Substitutions in a minibinder against an Actinomycetota thiamine-binding protein domain-containing protein

The target is a thiamine-binding protein domain-containing protein from Actinomycetota, or possibly one domain of it.

Target sequence: MSRVRLEFTVEPFVDAQPGEHVLAAWRAVEGRGYTLSRGPFSSEAVVSAGEAPSLIQEVLRAALWGGATHVSFQVDVLDGDTP

Starting binder: NLFIEKVVSDSVSKRVRHLMRNRGMSELEAYKKMMDLAESAAKFVVREHPEEGVSYEKILKGFEELIEYHTKKVFAEN

Every structure here is computed, and every binding outcome is inferred from those structures rather than measured.

(1) The starting binder, the first parent, receives tyrosine in place of Ser11 and asparagine in place of Lys14, both in helix 1. Ser11 lies against target Pro40 and Phe41; Lys14 touches target Glu7 and forms a salt bridge with Glu44. The mutant is predicted to impair binding greatly. No reliable pose emerges; crowding and the lost charge are plausible causes.

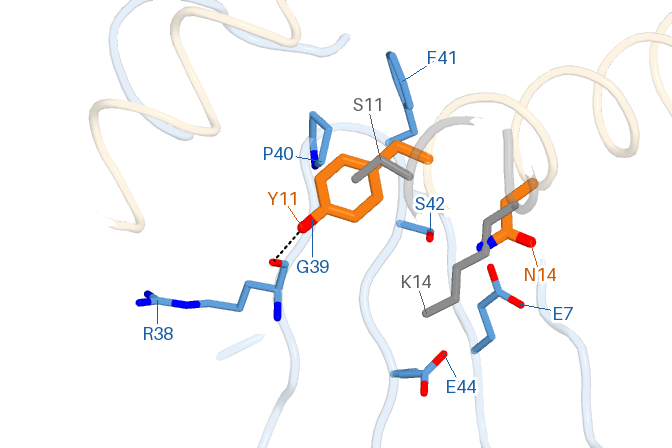
Tyrosine in place of Ser11 and asparagine in place of Lys14, with old side chains gray, new ones orange, and target residues, including Pro40, Phe41 and Glu44, blue. Only one of the repeated predictions is pictured each time, with dashes for its possible hydrogen bonds; the text follows the consensus of the predictions, so the two can differ.

(2) Helix 2 takes glycine in place of Ser40, which grazes target Asp15, and histidine in place of Lys43, which has no steady partner. Predicted binding is essentially unchanged, and the parent is kept. Both new residues only brush Asp15, suggesting peripheral roles.

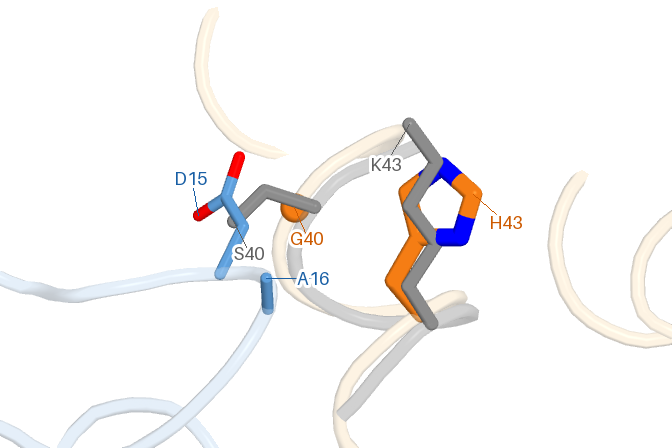
Glycine in place of Ser40 and histidine in place of Lys43, with target Asp15 and Ala16.

(3) This mutant has leucine in place of Lys14, phenylalanine in place of Leu37 (helix 2, against target Phe41) and tyrosine in place of His49 (a loop residue skimming target Arg38). The predicted effect is negative. Phe37 still meets Phe41 and Tyr49 hydrogen-bonds to the Arg38 backbone, but Leu14 cannot pair with target Glu44, and binder Arg17 loses its hydrogen bond to target Gln74. These polar losses may outweigh the gain.

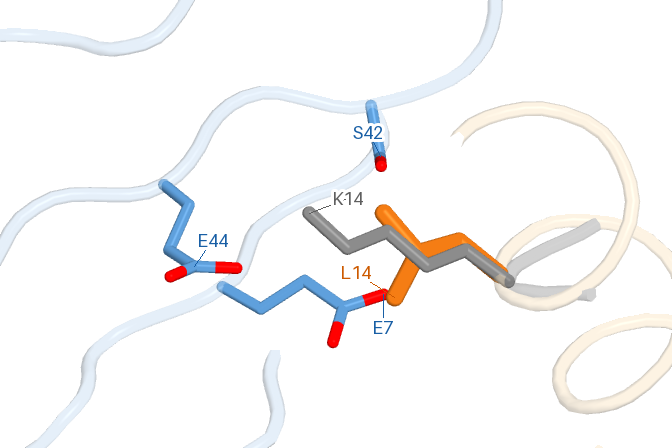
Leucine in place of Lys14, with target Glu7, Ser42 and Glu44.

(4) Helix 2 receives isoleucine in place of Phe44, which covers target Trp26, Arg38, Gly39 and Pro40, and lysine in place of Arg47, which hydrogen-bonds to the target's Ala16 backbone and touches its Gln17. The pair is predicted to diminish binding. The pose is uncertain, but isoleucine probably covers less than the ring.

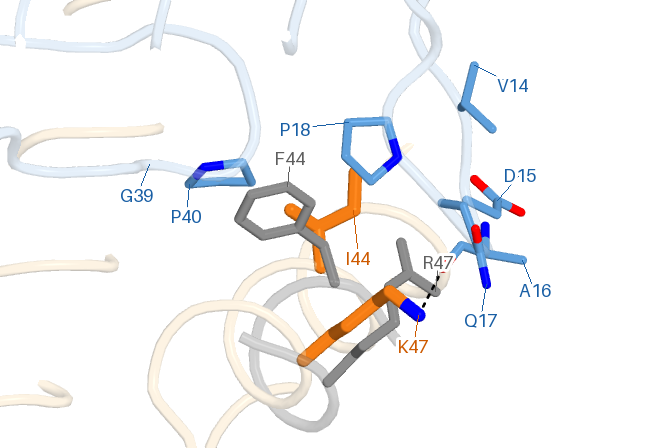
Isoleucine in place of Phe44 and lysine in place of Arg47, with target Ala16, Gln17 and Pro40.

(5) The substitutions are serine in place of Arg15, aspartate in place of Ser40 and alanine in place of Phe44. Arg15, in helix 1, pairs with target Glu11 and rests on Phe13 and Phe41. The predicted effect is strongly negative. With no dependable pose, the missing ring and repulsion from target Asp15 are only candidate explanations.

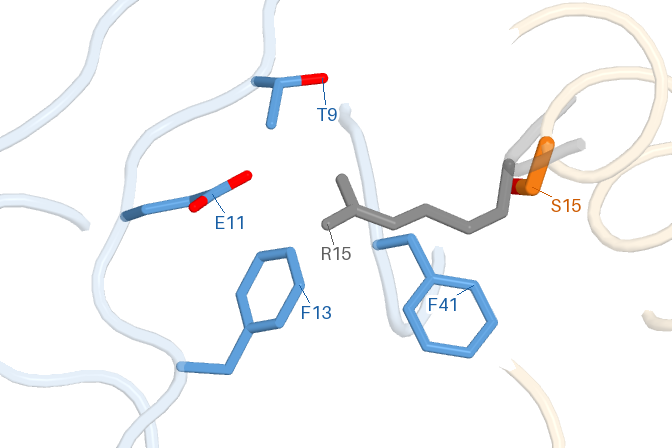
Serine in place of Arg15, overlaid on the parent's pose, with target Glu11, Phe13 and Phe41.

(6) Helix 2 carries phenylalanine in place of Leu37, isoleucine in place of Phe44 and tyrosine in place of Glu48, the salt-bridge partner of target Arg38. Together they are predicted to impair binding. Phe37 adds target Phe13, Tyr48 meets target Pro18, Trp26 and Arg38, and binder Ser40 and Lys43 engage target Asp15. However, Ile44 retains only target Pro40, and the salt bridges from binder Glu48 and Arg17 vanish, which likely costs more.

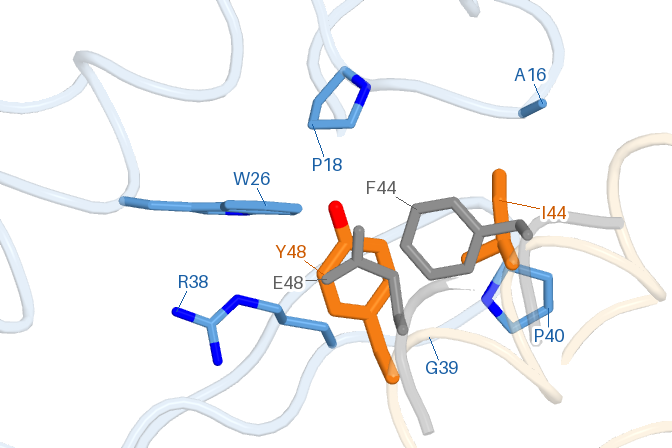
Isoleucine in place of Phe44 and tyrosine in place of Glu48, with target Trp26, Arg38 and Pro40.

(7) The binder receives phenylalanine in place of Lys14, methionine in place of Arg21 (helix 1) and leucine in place of Glu48. The old residues make polar contacts with target Glu44, Gln74 and Arg38, respectively. This is predicted to diminish binding sharply. The complex cannot be modelled reliably, perhaps because nonpolar side chains cannot satisfy those partners.

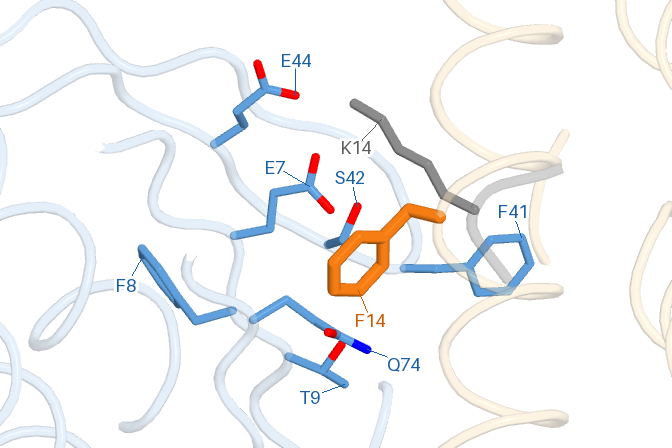
Phenylalanine in place of Lys14, with target Glu7, Ser42 and Glu44.

(8) Along the face meeting target Phe41, Pro40 and Arg38, the binder takes phenylalanine in place of Leu37, leucine in place of Phe44 and alanine in place of Glu48. A large negative effect is predicted. No trustworthy pose results; losing both the Phe44 ring and a salt bridge may be responsible.

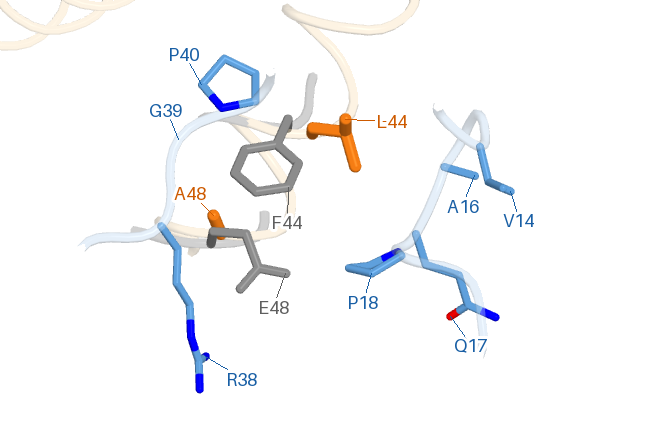
Leucine in place of Phe44 and alanine in place of Glu48, with target Arg38, Gly39 and Pro40.

(9) This mutant has lysine in place of Arg23 and glutamate in place of Lys43. Arg23, in helix 1, pairs with target Glu11 and hydrogen-bonds to target His70. The predicted effect is neutral, and the parent stays. Lys23 keeps the salt bridge but loses His70, while Glu43 touches target Ala16, so this His70 contact seems dispensable.

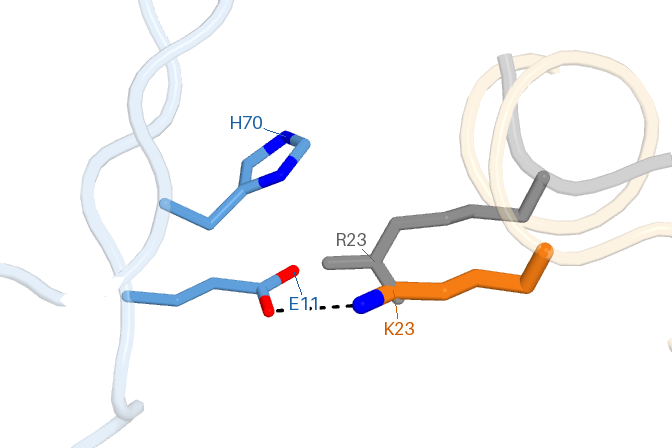
Lysine in place of Arg23, with target Glu11 and His70.

(10) Valine in place of Leu37 and threonine in place of Phe44 alter the residues covering target Phe41 and Pro40. They are predicted to impair binding. The binder's placement is unresolved, but short, branched side chains plausibly leave gaps here.

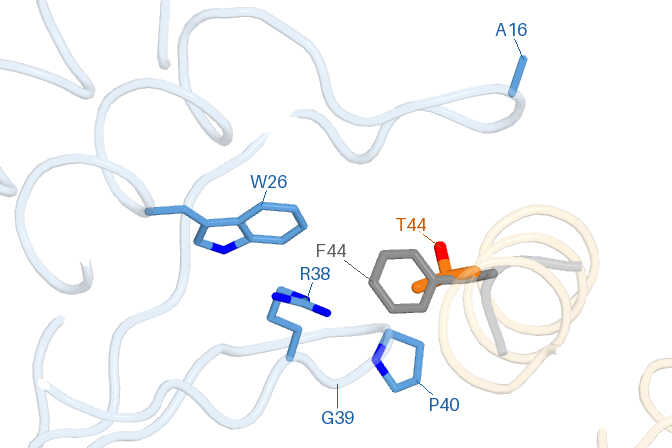
Threonine in place of Phe44, with target Trp26, Arg38 and Pro40.

(11) Helix 1 takes glutamine in place of Arg17, phenylalanine in place of Arg21 and tyrosine in place of Arg23. Between them, these arginines engage target Glu7, Gln74, Glu11 and His70. Predicted binding hardly changes, and the parent is retained. Gln17 and Phe21 find no steady partners, while Tyr23 hydrogen-bonds to Glu11, suggesting that these charges are not essential.

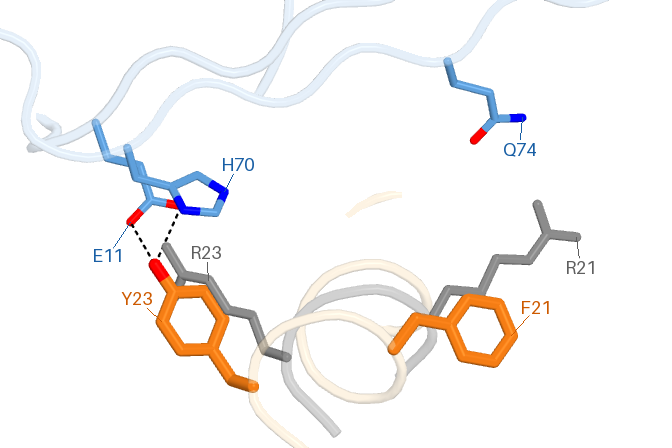
Tyrosine in place of Arg23 and phenylalanine in place of Arg21, with target Glu11, His70 and Gln74.

(12) The substitutions are glycine in place of Arg15, histidine in place of Arg23 and histidine in place of Lys43. Both arginines form salt bridges with target Glu11. The mutant is predicted to boost binding greatly and becomes the parent. His23 hydrogen-bonds to Glu11, Gly15 grazes target Phe41, and His43 brushes target Asp15 and Ala16. Binder Asn22 gains a hydrogen bond to target Ser72, and binder Leu37 and Arg47 reach target Phe13 and Pro18, respectively, although Arg17 loses its bond to target Gln74. Removing bulky side chains may let the helices settle closer, but no substitution can be credited alone.

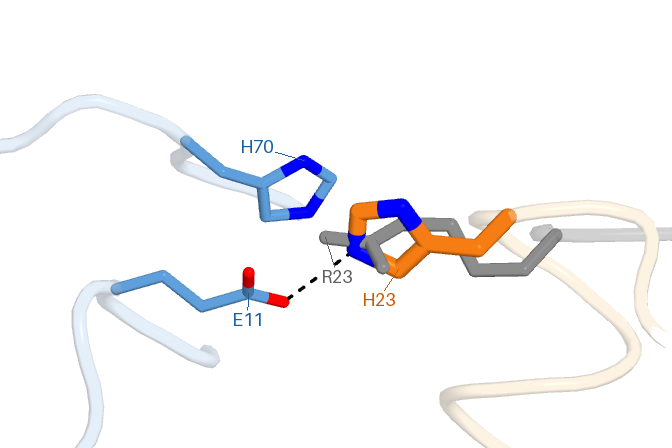
Histidine in place of Arg23, with target Glu11 and His70.

(13) The new parent receives tyrosine in place of His18 and valine in place of Arg47. His18, in helix 1, sits among target Thr9, Phe13 and His70 and hydrogen-bonds to Glu11; Arg47 bonds to the target's Ala16 backbone. The predicted effect is strongly negative. Tyr18 bonds to Glu11 and His70, but Val47 merely touches Ala16, and binder Asn22 loses target Ser72. The larger ring may displace helix 1.

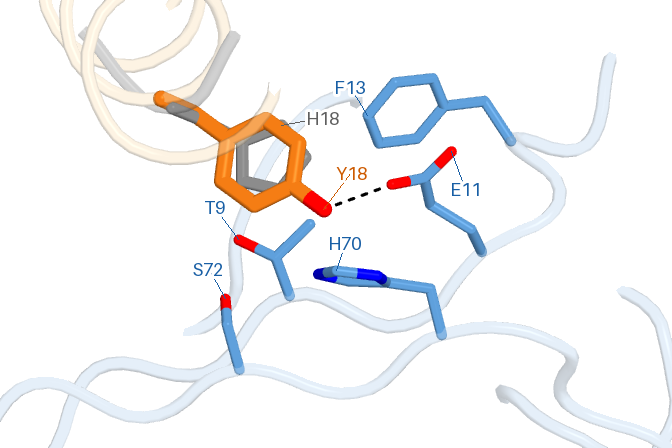
Tyrosine in place of His18, with target Glu11, His70 and Ser72.

(14) Helix 2 takes glycine in place of Ser40, now resting on target Asp15, and asparagine in place of Arg47, which spans target Ala16 to Pro18. The predicted effect is positive, making this mutant the parent. Asn47 preserves the Ala16 backbone bond, Gly40 skims target Val14 and Asp15, and binder Glu48 adds packing against target Arg38. Smaller residues may fit this target loop better, provided the bond survives.

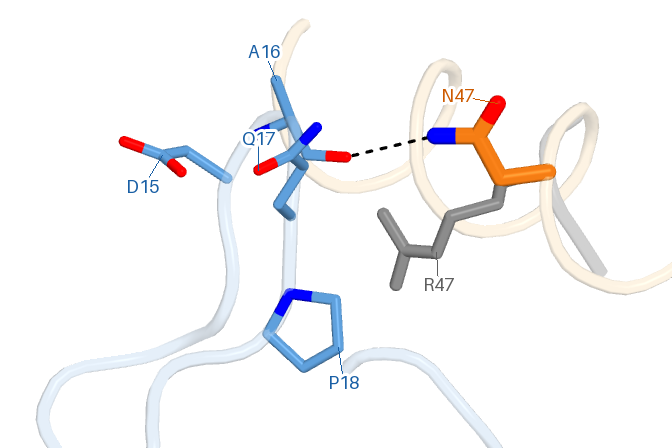
Asparagine in place of Arg47, with target Ala16, Gln17 and Pro18.

(15) This mutant has tyrosine in place of His18, a partner of target Glu11, and arginine in place of Gly40, beside target Asp15. It is predicted to impair binding severely. Tyr18 again adds a bond to target His70, and Arg40 makes only glancing contacts. Binder Asn22 loses its bond to target Ser72, while binder His23 and Leu37 lose packing on target Glu11 and Phe13. The recurring Ser72 loss points to tyrosine without isolating it.

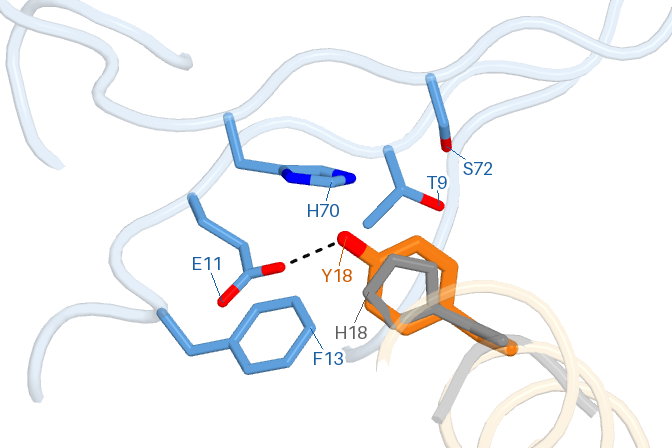
Tyrosine in place of His18, with target Thr9, Glu11, Phe13 and His70.

(16) The binder receives phenylalanine in place of Lys14, which pairs with target Glu44, and serine in place of Phe44, whose contacts now include target Val14. The pair is predicted to diminish binding greatly. No reliable pose is found, plausibly because a salt bridge and broad packing disappear together.

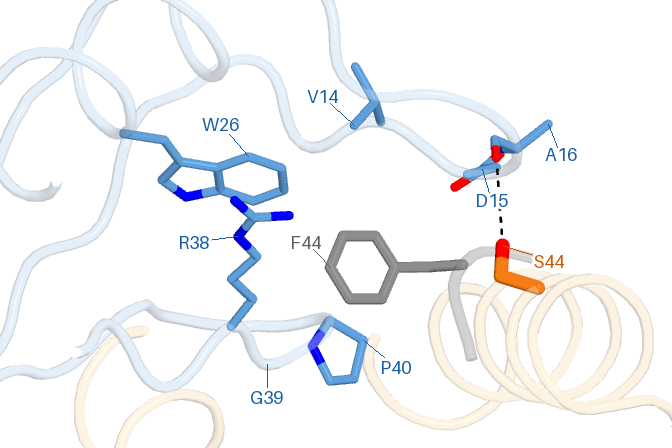
Serine in place of Phe44, with target Val14, Trp26, Arg38 and Pro40.

(17) The substitutions are leucine in place of Gly15 and isoleucine in place of Leu37, both near target Phe41, and lysine in place of Glu48, which pairs with target Arg38. The predicted effect is large and negative. Leu15 and Ile37 both contact target Phe13 and Phe41, and binder His23 reaches target His70, but binder Met34 loses Phe41 and Lys48 lies against Arg38 without a salt bridge. Charge repulsion and crowding are likely contributors.

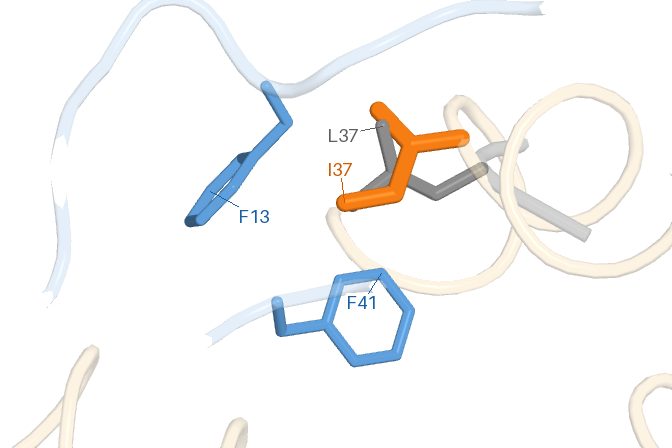
Isoleucine in place of Leu37, with target Phe13 and Phe41.

The best design is mutant 14, predicted to bind far better than the starting binder. It carries the substituted residues Gly15, His23, Gly40, His43 and Asn47.

Final binder: NLFIEKVVSDSVSKGVRHLMRNHGMSELEAYKKMMDLAEGAAHFVVNEHPEEGVSYEKILKGFEELIEYHTKKVFAEN

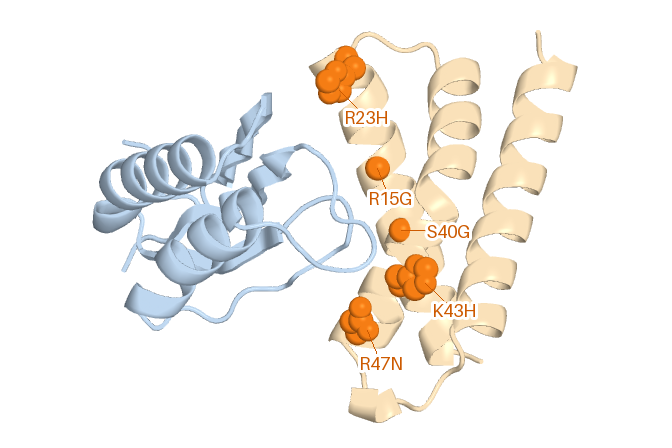
The final complex, with the target pale blue, the binder pale orange and side chains that differ from the start as orange spheres.

The predictions favor a binder that covers target Pro40 and Phe41 with small Ser11 and Ala41, nonpolar Met34 and Leu37, and aromatic Phe44, which also reaches target Trp26. Around this core they favor complementary charges: binder Lys14 for target Glu44, and binder Glu48 for target Arg38. Compact hydrogen-bonding residues suit the other sites, with binder His18 and His23 on target Glu11, Asn22 on target Ser72 and Asn47 on the target's Ala16 backbone, alongside glycine at binder positions 15 and 40. Binder positions 17, 21 and 43 appear tolerant.

The predictions disfavor replacing binder Phe44 with smaller residues, removing the charge at 14 or 48, and adding bulk at 11, 15 or 18. Because every mutant combines substitutions, each of these preferences remains an inference.